# Tuning a minibinder against Cas2

The target is the CRISPR-associated endonuclease Cas2 from Maridesulfovibrio sp., possibly a single domain of it: MYKAPYFISFDITKNKTRRKVWKILKEWNIASQKSASICSLSLRQAQELFGQLQNTIDEDDSLLMARLTSLEKTFARKLIHNEQ

The starting design is a 73-residue minibinder: MLALLVLSMSVRRVGNVFHVVMETDEDDDDKIAAGGRFFASNPERMFNEEGYRVTVTPRRVGSRVFIRVEEDD

The two are predicted to dock like this:
């Protein structure tokens, strides 16, 4: 199984919906300290997670997932918290 | 609702300008443009929480979205 780093960002209006999203991320062992995270996923896992999140958010919400090829670490460190 | 899975994203710094390139297999031009604007509307979330004022210029060329982030000052 080949894994790559993925960036996940969302903007969710309703608290109920946000809690559902956080529950999904917790089940995937993804740390969610703000509305953005970086995690390691295979393509199949990324598509599965995206589907679960897409089915959960509402019409006023936004979701962006992206496979990272590079990221300036100092530039992103404060907004994206990763255990490492 | 905006839900976009981007095939790849890279961020490269040249001086005080950050070049973000997103590659997508999405064929809906309006959705791609909205994705670029969503990314650009939150530069502090993406790059720095300290309140840098930046000029963000999204530009789409085919399946790629180019986002230029330049620090204003």

The binder's first strand pairs, backbone to backbone, with the target's strand and adjoining loop from Asp61 to Ser70. Its side chains reach a target helix carrying Gln47, Phe50 and Gln54, while the binder's helix meets the target's sheet around Leu64 and another helix at Phe75 and Lys78.

All structures and binding changes here are computed predictions, not laboratory observations. Each variant is built on, and compared with, the best design so far, called the template.

## 1. A3R

The binder's Ala3 sits in the first strand, against the target's Phe50 and Gln54. Would A3R make the binder better? Probably not; predicted binding is worse.

The variant cannot be placed reliably on the target, so its contacts are unknown. A long, charged arginine may fit poorly where a methyl group meets an aromatic ring.

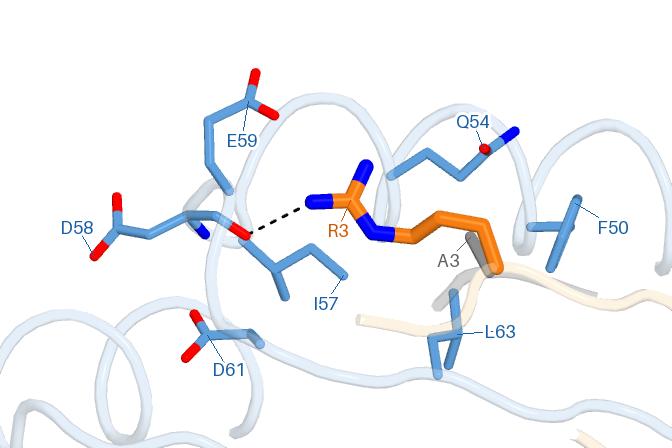
A3R near the target's Phe50 and Gln54, with the old side chain gray, the new one orange and target residues blue. Only one of the repeated predictions is pictured each time, with dashes for its possible hydrogen bonds; the text counts only contacts that most of the models share.

## 2. M1F

At the binder's tip, Met1 lies along the target's Ile57, Asp58 and Glu59, sharing a backbone hydrogen bond with Glu59. Is M1F an upgrade over the template? No, it is a predicted downgrade.

No trustworthy bound structure emerges. Perhaps flexible methionine follows this acidic loop more easily than a rigid ring does.

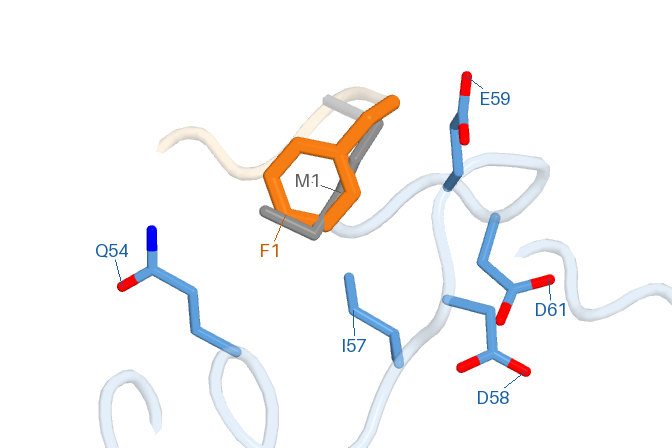
M1F beside the target's Ile57, Asp58 and Glu59.

## 3. L5I/L7Q/V11L

In the binder's first strand, Leu5 touches the target's Gln47, Phe50 and Met65, Leu7 grazes Arg67, and Val11 meets Leu71 while pairing with Ser70's backbone. Which way does affinity move with L5I/L7Q/V11L? Downward, by prediction.

The binding geometry is uncertain. These mutations may disturb the paired strand, but none can be blamed individually.

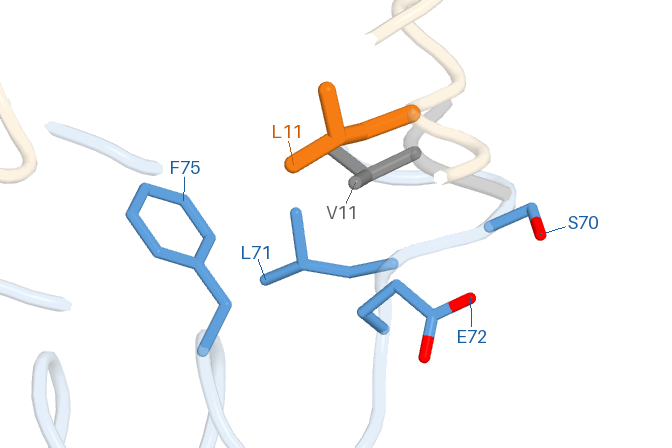
V11L among the target's Ser70, Leu71, Glu72 and Phe75.

## 4. M9D

The binder's Met9 nestles among the target's Phe7, Ala66 and Leu68, and its backbone hydrogen-bonds to Arg67 and Thr69. How does M9D compare with the template? Its predicted affinity falls far short.

There is no dependable complex to inspect, but a likely reason is the cost of stripping water from a charged aspartate in a hydrophobic pocket.

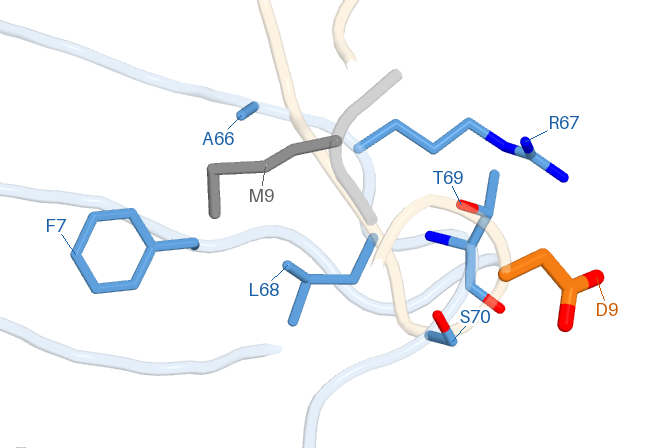
M9D laid onto the template's pose, near the target's Phe7, Ala66 and Leu68.

## 5. F47Y

Phe47, in the binder's helix, leans on the target's Phe75. Is F47Y a good or bad idea? Neither, really. Predicted binding holds steady, and the template stays.

Tyr47 instead touches the target's Lys78 and hydrogen-bonds to it. The new polar interaction may roughly repay the lost aromatic one.

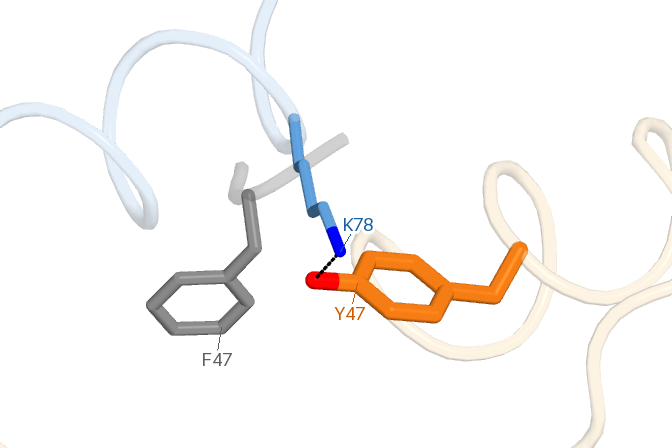
F47Y beside the target's Lys78, with the old binder laid onto the new pose.

## 6. M1A/F18R/R45M

The binder's Met1 follows the target's Ile57–Glu59 loop, Phe18 in the second strand touches the target's Glu72 and Phe75, and Arg45 in the helix hydrogen-bonds to the target's Ser35. Would M1A/F18R/R45M improve binding? Probably not; the prediction is worse.

How this variant sits is unresolved. Trimming the tip, replacing a ring and removing a hydrogen-bond donor could each contribute.

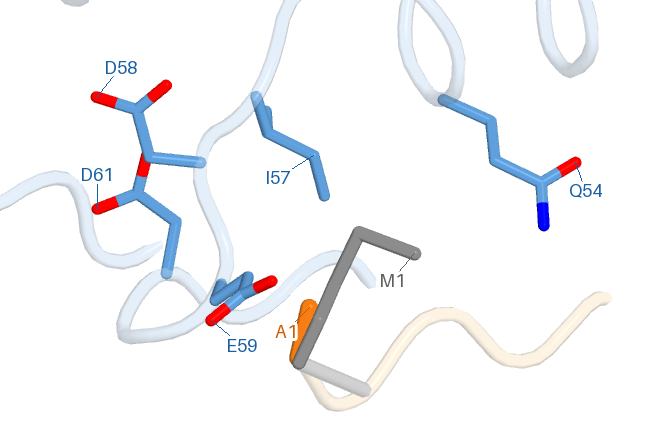
M1A next to the target's Ile57, Asp58 and Glu59.

## 7. F38Y

The binder's helix presents Phe38 to the target's Asp11, Ser62 and Leu64. Is F38Y an upgrade? No, computed binding is weaker.

Tyr38 keeps Asp11 and Ser62 but loses Leu64. In this template, its hydroxyl may shift the ring off that hydrophobic surface without earning a hydrogen bond.

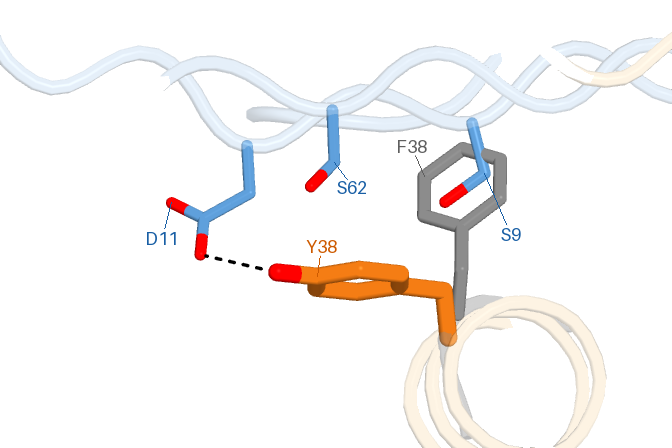
F38Y near the target's Ser9, Asp11 and Ser62, with the old binder laid onto the new pose.

## 8. E50Q

Glu50, in the binder's helix, forms a salt bridge with the target's Lys78. Where does affinity go with E50Q? Upward in the prediction, so this variant becomes the template.

Gln50 only brushes the target's Lys34, Lys78 and His81. Elsewhere, the binder's Val11 gains a backbone hydrogen bond to the target's Glu72, which Phe18 releases, and the binder's Met22 reaches Leu64. Exposed salt bridges are often worth little, and losing this one may let the interface settle better.

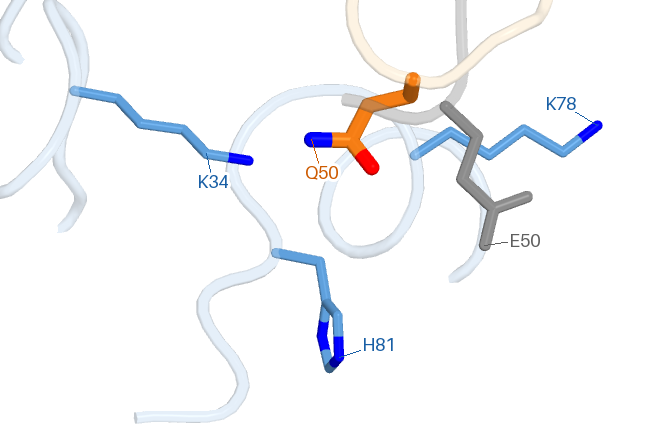
E50Q near the target's Lys34, Lys78 and His81, with the old binder laid onto the new pose.

## 9. L5F/F38Y/P43L

The binder's Leu5 meets the target's Gln47, Phe50 and Met65. In the binder's helix, Phe38 now covers the target's Ser9, Phe10, Asp11, Ser62 and Leu64, and Pro43 touches Leu79. How does L5F/F38Y/P43L measure up? It is predicted to outperform the template by a wide margin, and all three mutations carry forward.

Phe5 keeps leucine's partners and adds the target's Leu43 and Ala46, plausibly filling the pocket better. The binder's own Leu43 still touches Leu79, and replacing proline may steady the helix. Tyr38 retains only Ser62. Since F38Y alone is unfavorable in the earlier template, it may be a passenger, though the contributions cannot be separated.

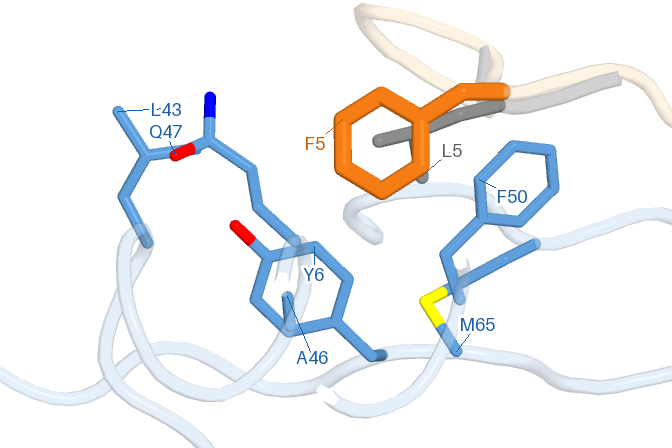
L5F among the target's Leu43, Ala46, Gln47, Phe50 and Met65.

## 10. F47Y

The binder's Phe47 now rests against the target's Phe75, Lys78 and Leu79. Is F47Y a good idea in this setting? No, predicted binding drops.

Tyr47 has the same neighbors, so its contacts don't explain the drop. It lacks the hydrogen bond seen in variant 5, however, and an unpartnered hydroxyl may be costly here.

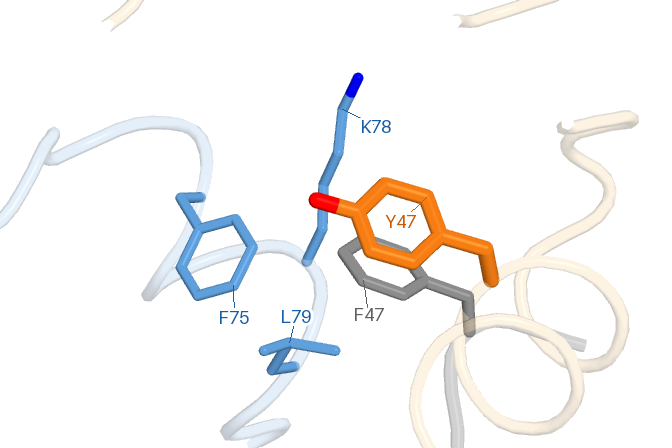
F47Y against the target's Phe75, Lys78 and Leu79.

## 11. R13T

Arg13, in the binder's first strand, touches the target's Glu72, hydrogen-bonds to Thr74 and lies near the similarly charged Lys78. Would R13T help? Probably not; modelled binding weakens.

Thr13 touches and hydrogen-bonds to Glu72, but the Thr74 bond disappears, as does the backbone bond from the binder's Val11 to Glu72. Arginine's reach and charge may suit that acidic neighbor enough to outweigh repulsion from Lys78.

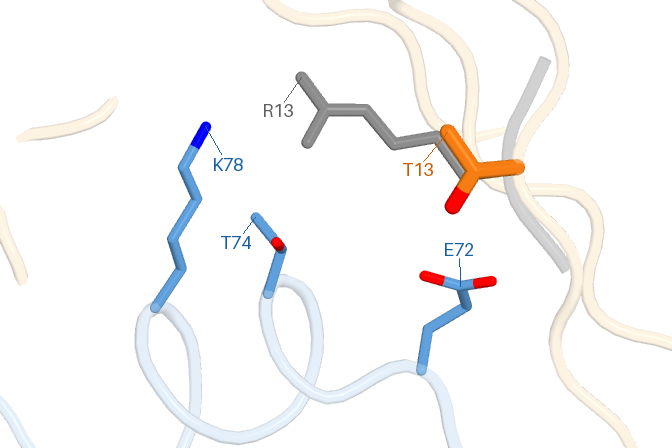
R13T with the target's Glu72, Thr74 and Lys78.

## 12. F18Q

The binder's Phe18 lies against the target's Thr74 and Phe75. Is F18Q an upgrade? No, it is a predicted sideways move and is not kept.

Gln18 still touches Phe75 and hydrogen-bonds to the target's Glu72 and Thr74, while the binder's Arg13 loses its Thr74 bond. Polar contacts seem able to stand in for the ring.

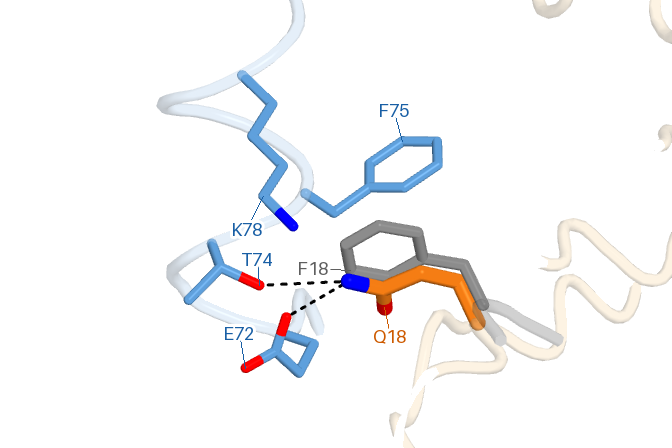
F18Q beside the target's Glu72, Thr74 and Phe75.

## 13. R12W/L43Y/R45N

The binder's Arg12 skims the target's Glu72, and the binder's Leu43 touches Leu79. Arg45 forms a salt bridge with the target's Asp11 and hydrogen-bonds to Ser35 and Phe10's backbone. Which direction does affinity take with R12W/L43Y/R45N? Steeply downward, by prediction.

Trp12 stays peripheral, Tyr43 adds the target's Phe7, and Asn45 makes no lasting contact. Losing arginine's polar network is a plausible cause, though crowding by Tyr43 could also matter.

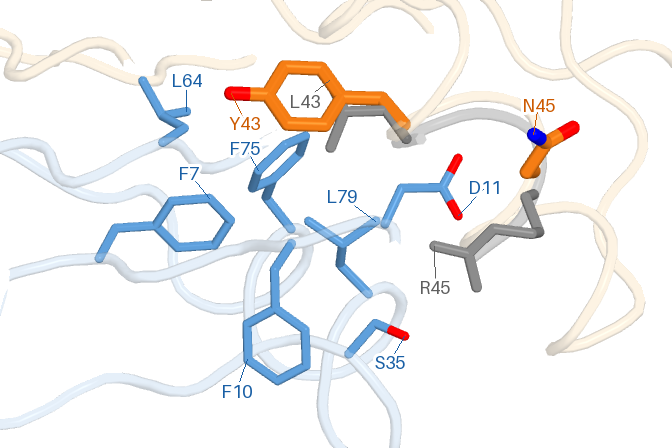
L43Y and R45N near the target's Phe7, Phe10, Asp11, Ser35 and Leu79.

## 14. N42F

Asn42, in the binder's helix, hydrogen-bonds to the target's Ser9 and Phe10's backbone. How does N42F compare with the template? It comes out ahead in predicted affinity and becomes the new template.

Phe42 lies across the target's Phe7, Ser9 and Ala36. Burying this surface probably repays the lost hydrogen bonds, which water can replace. The binder's Ser8 also gains a hydrogen bond to the target's Thr69, while Met9 lets go of Phe7.

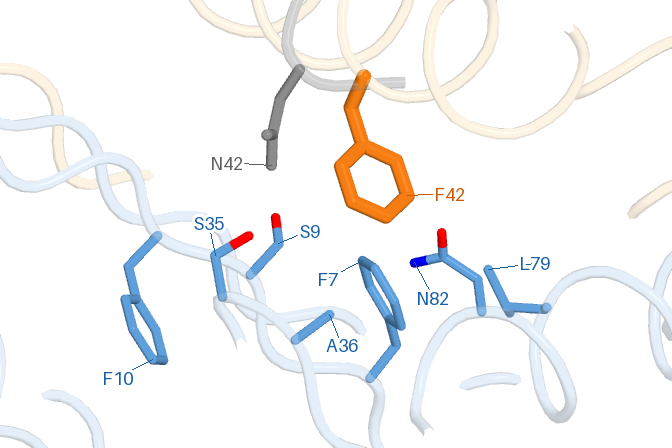
N42F against the target's Phe7, Ser9, Phe10 and Ala36.

## 15. A3L/F18L/M46F

The binder's Ala3 fits against the target's Phe50, Gln54 and Leu63, and Phe18 against Thr74 and Phe75. Met46, in the binder's helix, meets the target's Lys78, Leu79 and Asn82. A3L/F18L/M46F: good idea or bad? Bad; predicted binding falls sharply.

Leu3 keeps alanine's partners, Leu18 trades Thr74 for Glu72, and Phe46 trades Asn82 for Phe75. The Ser8–Thr69 bond is lost. Crowding at position 3 would agree with A3R, but no mutation is isolated here.

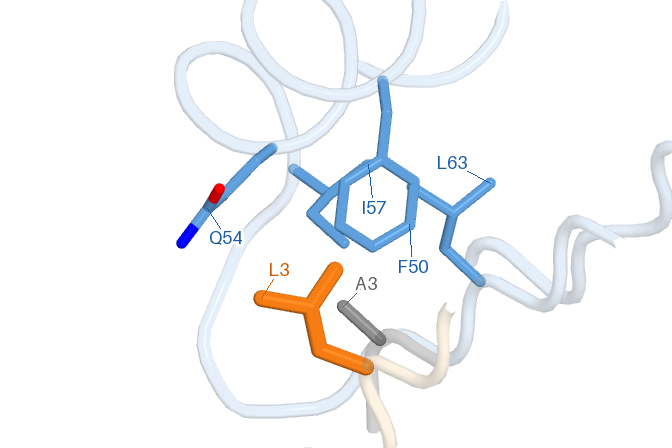
A3L among the target's Phe50, Gln54, Ile57 and Leu63.

## 16. R13A

The binder's Arg13 now touches only the target's Glu72. Would R13A make the binder better? Probably not; expected binding is worse.

Ala13 still touches Glu72, but the binder's Ser8 and Tyr52 lose their respective contacts with Thr69 and Lys78. As with threonine, removing a positive charge near Glu72 may be the cost.

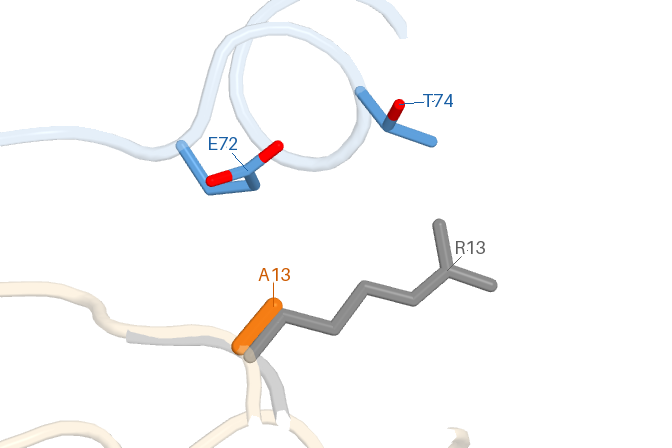
R13A near the target's Glu72 and Thr74.

## What this target wants

The best design is variant 14, which carries L5F/F38Y/N42F/P43L/E50Q and is predicted to bind far better than the start, with a confidently modelled interface: MLALFVLSMSVRRVGNVFHVVMETDEDDDDKIAAGGRYFASFLERMFNEQGYRVTVTPRRVGSRVFIRVEEDD

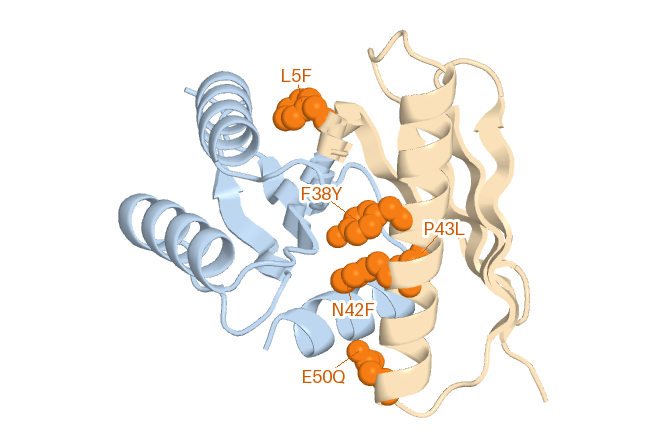
The final complex, with the target pale blue, the binder pale orange and side chains that differ from the start as orange spheres.

The predictions favor a binder strand that pairs with the target's backbone from Asp61 to Glu72. Along it, they favor small alanine at position 3, hydrophobic methionine at 9 and arginine at 13, with flexible Met1 at the tip. Phe5 appears to suit the pocket by the target's Phe50, although it is never tested alone.

On the binder's helix, they favor an aromatic ring at 42, phenylalanine over tyrosine at 47 and neutral glutamine over glutamate at 50. Support for Leu43, Arg45 and Met46 comes only from combined mutations. Tyr38 remains ambiguous: unfavorable alone, it ends up hydrogen-bonded to the target's Ser9 and Phe10's backbone. In the binder's second strand, position 18 accepts phenylalanine or glutamine.

Above all, the predictions argue against aspartate in the pocket held by the binder's Met9. They also discourage bulk at binder position 3, a rigid ring at 1 and a short, neutral side chain at 13.